User: A tryptophan sits on one strand of this site, among other strand residues and beside a helix rich in glutamine. The target is a DUF1795 domain-containing protein from Alphaproteobacteria, possibly just one domain of it.

The target sequence is: MIQGMQMDCPPGWQDRSMLILSAAQPGGSGVTPNMVVTQDRLPPDLPEPPEERMAALLDRQVAQMRGQLANFAEVSRRILAGSRRPTAELRVDWSSPQALLTQWVTFVDAGEGRLLVATGTAGRADFAAAEPVFREMLRSFRLG

The starting minibinder, 63 residues long, is: MTPDEREAKRLYNAFIDALKNGASDEEIDEAFERLYSFELRAGLFSSDGKFAIRIYFGIRAGR

Structure prediction before any mutation:
């Protein structure tokens, strides 16, 4: 969401909002680095303690990605359970038919059963150059 | 599962199959558009649909 923009979602409407930011140029691999923030629901059957909750969430997400994406590999994960909003980070590699990709996926338990998912994507060979930019975007990310 | 939820799942699986099986850019774009448009028309906002958005825009930005 761009700073300074707000809009109420009326009763009986669904908030389908998302944030999509992309670099102005493709990287050397032909993939244009981008950041997509989406809303989802926190699964209701996760463990109650925040660290166990986020770990179980990551296990489910990795299982889905491994089963559905070509050449999938989990590169790393990190859980920040002690923060005001429990957070989990995942870095993965996988292949589309056209490119080898790295994604940096951040899951935020936003309370009230809401899950926010920020996904930074770049070509695998370009990711080192994109990473500082993704880090600053994530540092600047605010929940209202 | 409602009939709309069943159709959305079918369209989601078609999108995932296109990704796994080396489909062309055009085929991948069409499969995503069918899923996205269907869910919008049906009032669905499924976790599968949201995952597809994350994957699709991740790969689409280079095109």
């Amino acid at each position: 969401m761009i700073q300074g923009m707000q809009m109420d979602c009326p009763p009986g409407w669904q908030d389908r909002s998302m944030l999509i930011l992309s670099a102005a140029q493709p990287g050397g691999s032909g993939v244009t680095p981008n950041m997509v923030v989406t809303q989802d629901r926190l699964p209701p059957d996760l463990p109650e303690p925040p660290e166990e909750r986020m770990a179980a969430l990551l296990d489910r997400q990795v299982a889905q990605m491994r089963g559905q994406l070509a050449n999938f590999a989990e590169v790393s994960r990190r859980i920040l359970a002690g923060s005001r909003r429990p957070t989990a980070e995942l870095r993965v590699d996988w292949s589309s038919p056209q490119a080898l990709l790295t994604q940096w996926v951040t899951f935020v338990d936003a309370g009230e059963g809401r899950l926010l998912v920020a996904t930074g994507t770049a070509g695998r060979a370009d990711f080192a150059a994109a990473e500082p930019v993704f880090r600053e975007m994530l540092r600047s990310f605010r929940l209202g | 599962m409602t009939p709309d939820e069943r159709e959305a799942k079918r369209l989601y699986n078609a999108f995932i199959d296109a990704l796994k099986n080396g489909a062309s850019d055009e085929e991948i774009d069409e499969a995503f558009e069918r899923l996205y448009s269907f869910e919008l028309r049906a009032g669905l906002f499924s976790s599968d649909g949201k995952f597809a958005i994350r994957i699709y825009f991740g790969i689409r930005a280079g095109r």

How do they fit together?

Model: The binder's third helix lies across the target's strands, with I55 and I59 against that tryptophan, W94. Its first helix meets target Q64 and Q68, and its second reaches target P97 and R16. All structures and binding changes here are computed, not measured. Each trial is compared with the parent, the best design so far.

User: What happens to binding with F to D at position 45 and A to I at position 61?

Model: It likely goes up, and this becomes the parent. In the binder's loop, D45 keeps the old contact with target R16 and adds a backbone hydrogen bond to target R41. On helix 3, I61 meets target N34 as alanine does. An acid near two arginines and a larger nonpolar side chain could each help.

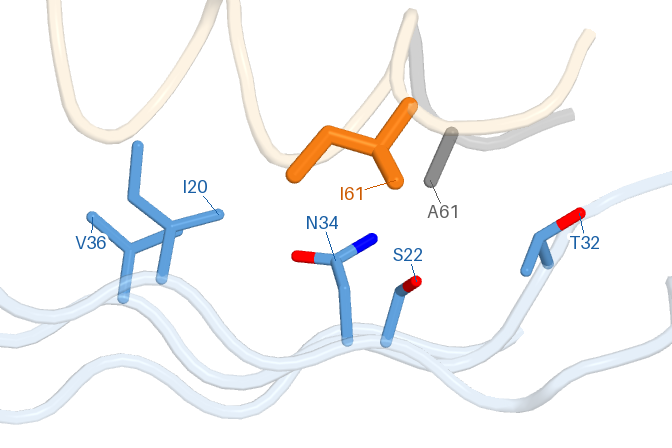
A to I at position 61 near target I20, N34 and V36, with the old side chain gray, the new one orange and target residues blue. These views use one predicted model apiece and draw its polar contacts as dashes; the discussion ignores those that don't recur across predictions.

User: Would A to V at position 18 and K to L at position 20 hurt how this binder sticks?

Model: Yes, they're predicted to hurt, so the parent stays. On helix 1, position 18 only grazes target P97 either way. L20 rests against target Q68, L69 and A70 but loses lysine's hydrogen bond to the G67 backbone. The wider contact brings no net gain in this pair.

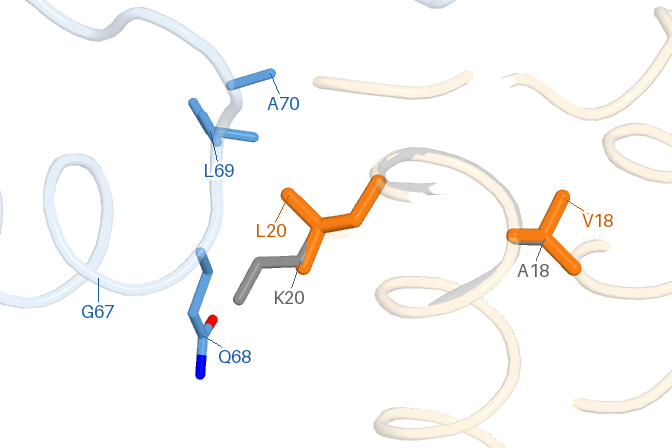
K to L at position 20 and A to V at position 18, with target G67, Q68, L69 and A70.

User: Suppose L to E at position 40 and D to F at position 45 are introduced. What happens?

Model: Binding would probably weaken sharply, with no reliable pose predicted. In the parent, both residues lie against target R16. The starting design docks with F45, so suspicion falls more on E40: leucine may suit the arginine's nonpolar stem better than a charge does.

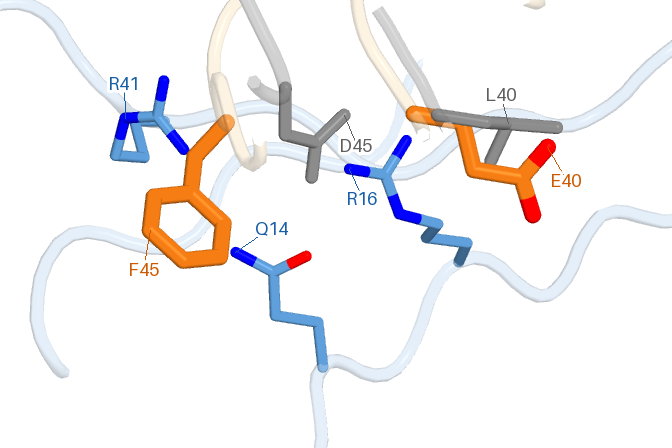
L to E at position 40 and D to F at position 45, overlaid on the parent's pose near target Q14, R16 and R41.

User: Predict the outcome of L to F at position 44 and S to F at position 47 on complex formation.

Model: It is predicted to be disfavoured. Loop residue 44 keeps its backbone hydrogen bond to target R16. On helix 3, F47 gives up serine's hydrogen bond to target D40 and leans on target Q61. A ring may fit this polar patch poorly, though F44 could also contribute.

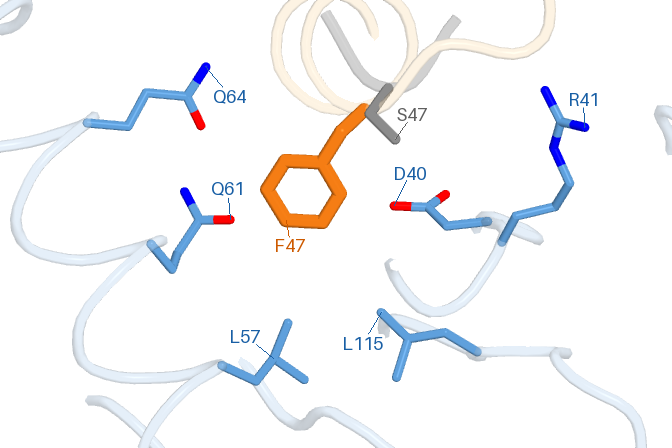
S to F at position 47, with target D40, R41, Q61 and Q64.

User: What happens to binding with K to S at position 20 alone?

Model: It likely stays put, and the parent is kept. Lysine bonds to the backbone of target G67 and rests on Q68; serine bonds to the Q68 backbone instead. The long, charged side chain seems dispensable when another hydrogen bond donor replaces it.

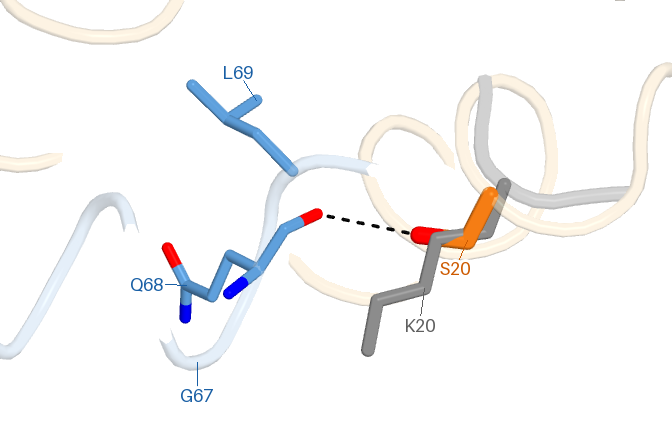
K to S at position 20, beside target G67, Q68 and L69.

User: Would Y to V at position 12 and K to H at position 50 hurt?

Model: Yes, they're predicted to hurt. Y12 on helix 1 hydrogen-bonds to target Q64 and Q68, whereas the short, nonpolar valine makes no lasting contact. H50 on helix 3 keeps lysine's bond to the target Q39 backbone and its contact with D40. Losing tyrosine is the likelier cause, despite new bonds elsewhere.

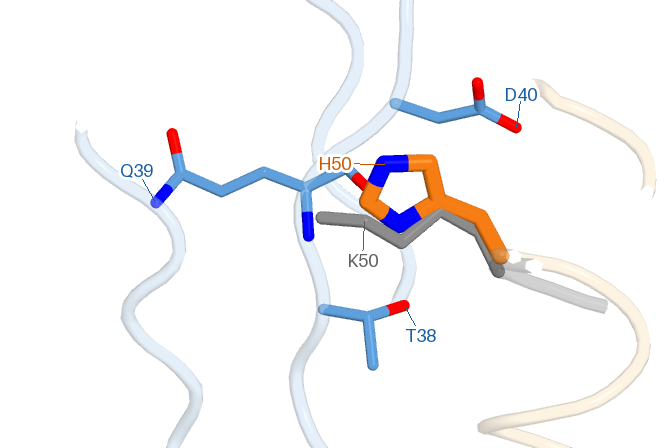
K to H at position 50, beside target T38, Q39 and D40.

User: Suppose we introduce D to R at position 45 and S to D at position 47.

Model: Binding would probably weaken greatly, and the complex cannot be placed with confidence. In the parent, D45 sits by target R16 and R41, and S47 bonds to target D40. Both mutations would bring like charges together, so repulsion is a plausible reason.

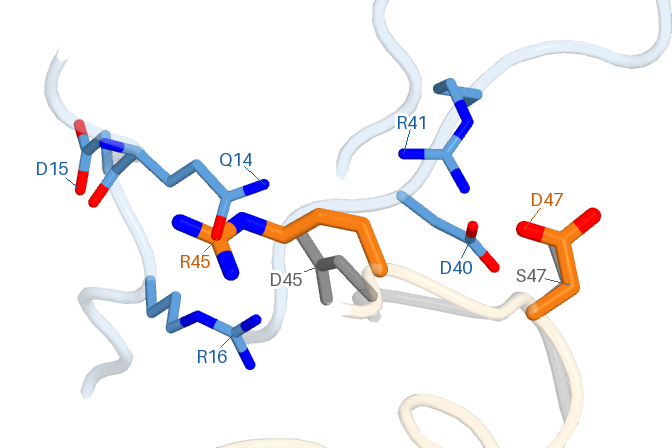
D to R at position 45 and S to D at position 47, overlaid on the parent's pose near target R16, D40 and R41.

User: Predict the effect of I to Y at position 28 and G to Y at position 58.

Model: Complex formation is predicted to be strongly disfavoured. On helix 2, Y28 loses isoleucine's contact with target P97. On helix 3, glycine offers a backbone bond to target N34, while Y58 reaches V36, Q103 and T119, hydrogen-bonding to the last. Its bulk may strain the fit, or the lost proline contact may matter more.

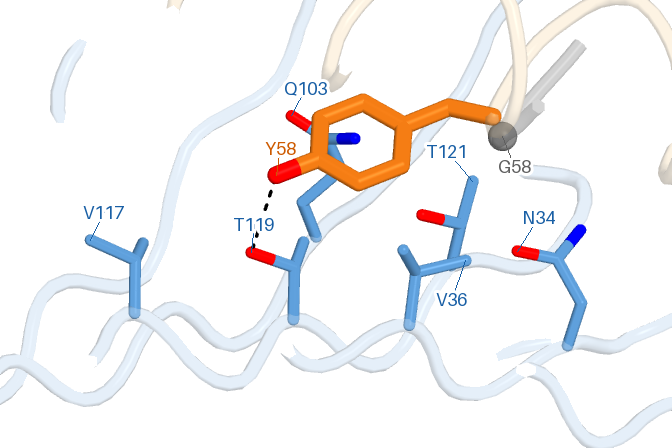
G to Y at position 58, among target N34, V36, Q103 and T119.

User: What happens with K to S at position 20 and R to A at position 54?

Model: Binding likely goes down. S20 again bonds to the target Q68 backbone, and since it is neutral alone, the loss points to A54. Arginine reaches from helix 3 to target T38 and V117 and forms a salt bridge with D40. Alanine merely brushes the strands, and binder F51 and I55 also lose contacts.

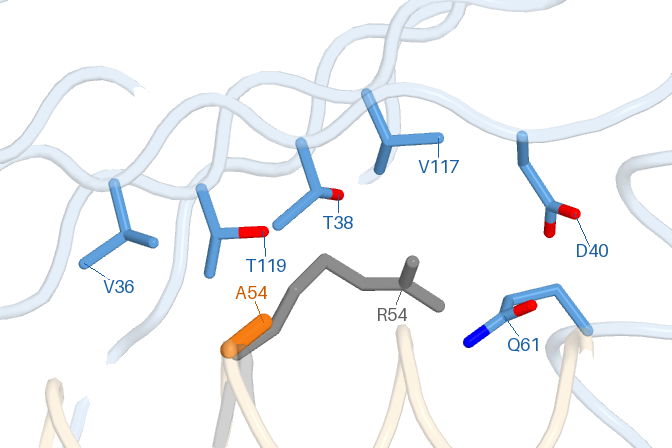
R to A at position 54, with target T38, D40, Q61 and V117.

User: Would F to Y at position 57 hurt?

Model: No, it should help, actually, and this variant is the new parent. On helix 3, phenylalanine touches target I20, while tyrosine covers both I20 and M18. Broader contact with these nonpolar side chains may explain the gain, as the hydroxyl shows no hydrogen bond to the target.

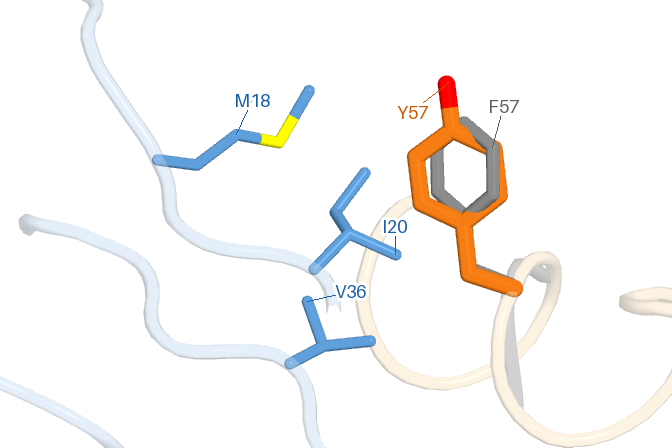
F to Y at position 57, against target M18, I20 and V36.

User: Suppose K to L at position 20 comes with I to R at position 53.

Model: Binding would probably weaken a great deal. L20 again trades the bond to target G67 for contact with L69 and A70. On helix 3, I53 rests on target M18, but R53 only skims R16, and binder Y57 loses target I20. A charge probably suits that nonpolar patch badly, though L20 may share the blame.

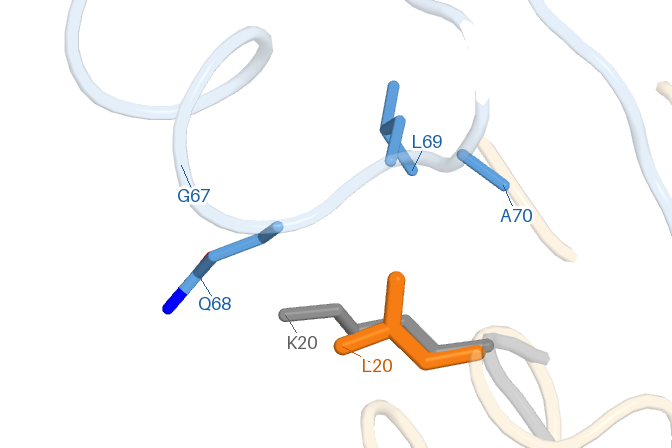
K to L at position 20, beside target G67, Q68, L69 and A70.

User: Predict the outcome of K to N at position 50 and G to P at position 58.

Model: Complex formation is predicted to be favoured, and both mutations are carried forward. N50 hydrogen-bonds to target D40 in place of the Q39 backbone. P58 keeps the backbone bond to target N34 and adds contact with V36 and T121. Proline often disrupts helices, but here its compact ring may fill space that glycine leaves. Neither mutation is tested alone.

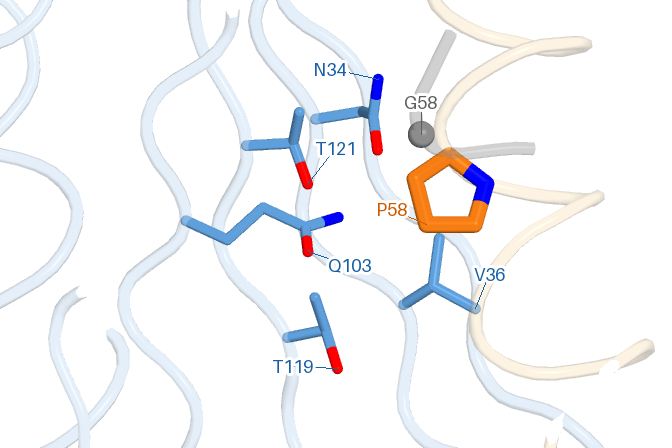
G to P at position 58, among target N34, V36, T119 and T121.

User: What happens with L to A at position 40 and I to V at position 59?

Model: Binding likely drops steeply. A40 hardly reaches target R16, where leucine sits snugly, and V59 keeps target W94 but loses S96. Binder Y12, K20 and I28 shed contacts too, suggesting that shortening these nonpolar side chains loosens the wider interface.

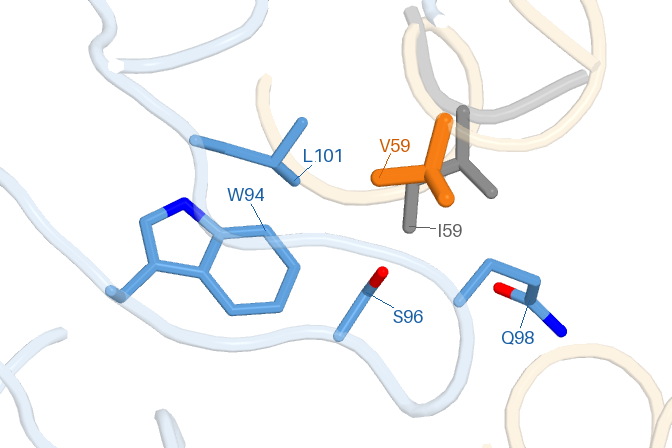
I to V at position 59, near target W94, S96 and L101.

User: Would L to F at position 19 and K to Q at position 20 hurt?

Model: Yes, they're predicted to hurt badly. The binder shifts on the target, and neither new residue keeps a steady contact, whereas L19 grazes target P97 and K20 holds G67 and Q68. Since serine is tolerated at 20, the bulky F19 may be responsible, but the contacts don't settle it.

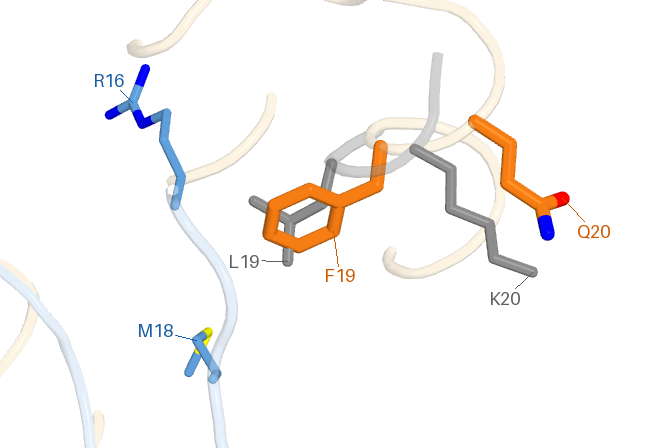
L to F at position 19 and K to Q at position 20, with the parent overlaid on the new pose and target R16 and M18 drawn.

User: Suppose Y to D at position 36 and F to T at position 51 are introduced.

Model: Binding would probably weaken severely, with no dependable pose. F51 on helix 3 nestles against target Q64, M65 and L69, a surface that the small, polar threonine could hardly cover. Y36 on helix 2 has no stable target contact, though replacing it might disturb the binder's fold.

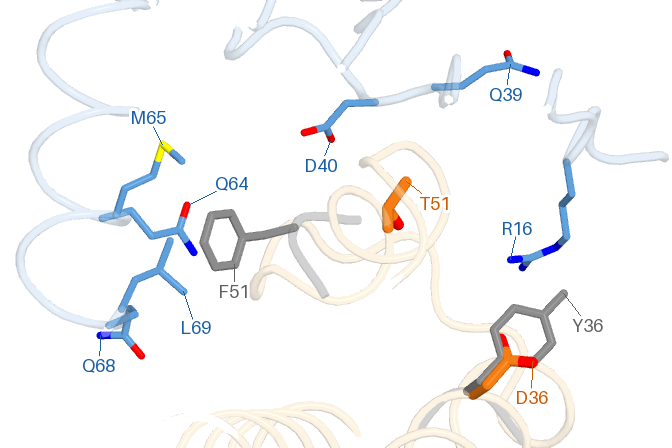
Y to D at position 36 and F to T at position 51, overlaid on the parent's pose near target Q64, M65 and L69.

User: Predict the effect of Y to L at position 57 and G to F at position 62.

Model: Complex formation is predicted to be heavily disfavoured, and the placement is uncertain. In this parent, Y57 covers target M18 and V36, and G62, late in helix 3, bonds backbone to backbone with target T32. Leucine may cover less, and phenylalanine may obstruct that close approach.

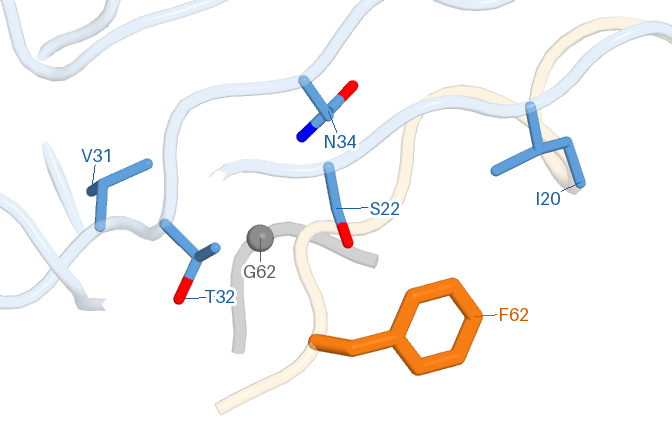
G to F at position 62, overlaid on the parent's pose near target V31, T32 and N34.

User: What happens with L to F at position 44 and R to N at position 54?

Model: Binding likely falls a long way, with no convincing pose. The parent's L44 backbone bonds to target R16, while R54 bonds to target Q61 and lies along F107 and V117. Asparagine, like alanine, is probably too short for that job. F44 also appears in the earlier weakened variant with F47, so it may contribute.

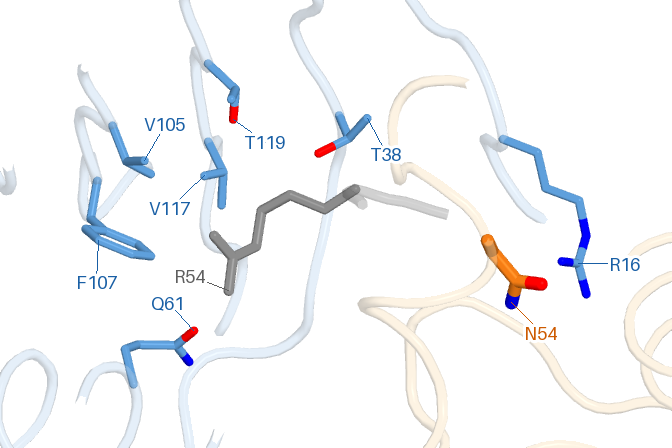
R to N at position 54, overlaid on the parent's pose near target Q61, F107 and V117.

User: Would I to V at position 53 and R to L at position 63 hurt?

Model: Yes, they're predicted to hurt. V53 keeps target M18 but loses T38. At the binder's tail, R63 only brushes target T32, while L63 settles against Q98. Valine's shorter reach is a plausible cause, though the pair leaves that open.

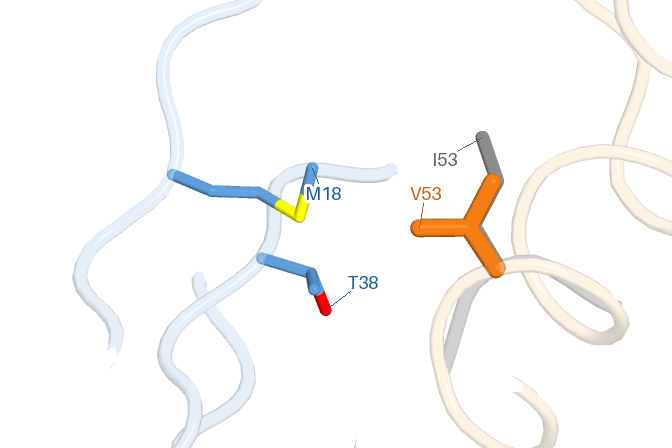
I to V at position 53, beside target M18 and T38.

User: Which design comes out best overall?

Model: The one carrying F to D at position 45, K to N at 50, F to Y at 57, G to P at 58 and A to I at 61. It is predicted to bind far better than the start, with a confidently modelled interface.

Its sequence is: MTPDEREAKRLYNAFIDALKNGASDEEIDEAFERLYSFELRAGLDSSDGNFAIRIYYPIRIGR

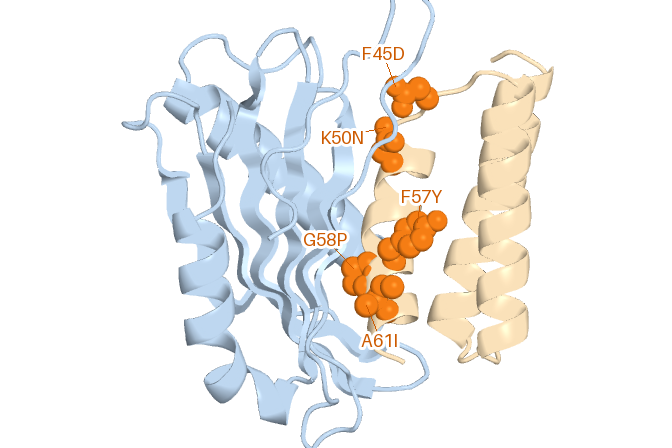
The final complex, with the target pale blue, the binder pale orange and side chains that differ from the start as orange spheres.

User: So what does this target want from a binder?

Model: The predictions favour a largely nonpolar third helix across the target's strands. Binder F51 covers target M65 and L69, I55 and I59 meet W94, and I53 and Y57 cover M18. A compact proline fits at 58 against target V36 and T121, with isoleucine at 61 by I20 and N34, and glycine at 62 close to T32. Position 54 favours arginine, whose long stem lies on target V117 while its tip finds a polar partner.

Around that core, they favour binder Y12 bonding to target Q64, I28 on P97, L40 on R16, an acid at 45 near R41, and asparagine at 50 bonding to D40. Position 20 accepts lysine or serine.

They argue against shortening the core side chains, adding aromatic bulk at 19, 28, 44, 47, 58 or 62, putting charges at 40 or 53, and facing target R41 or D40 with a like charge. Most of this rests on paired mutations, so the clearest single-position evidence is for tyrosine at 57, arginine at 54 and the tolerance of serine at 20.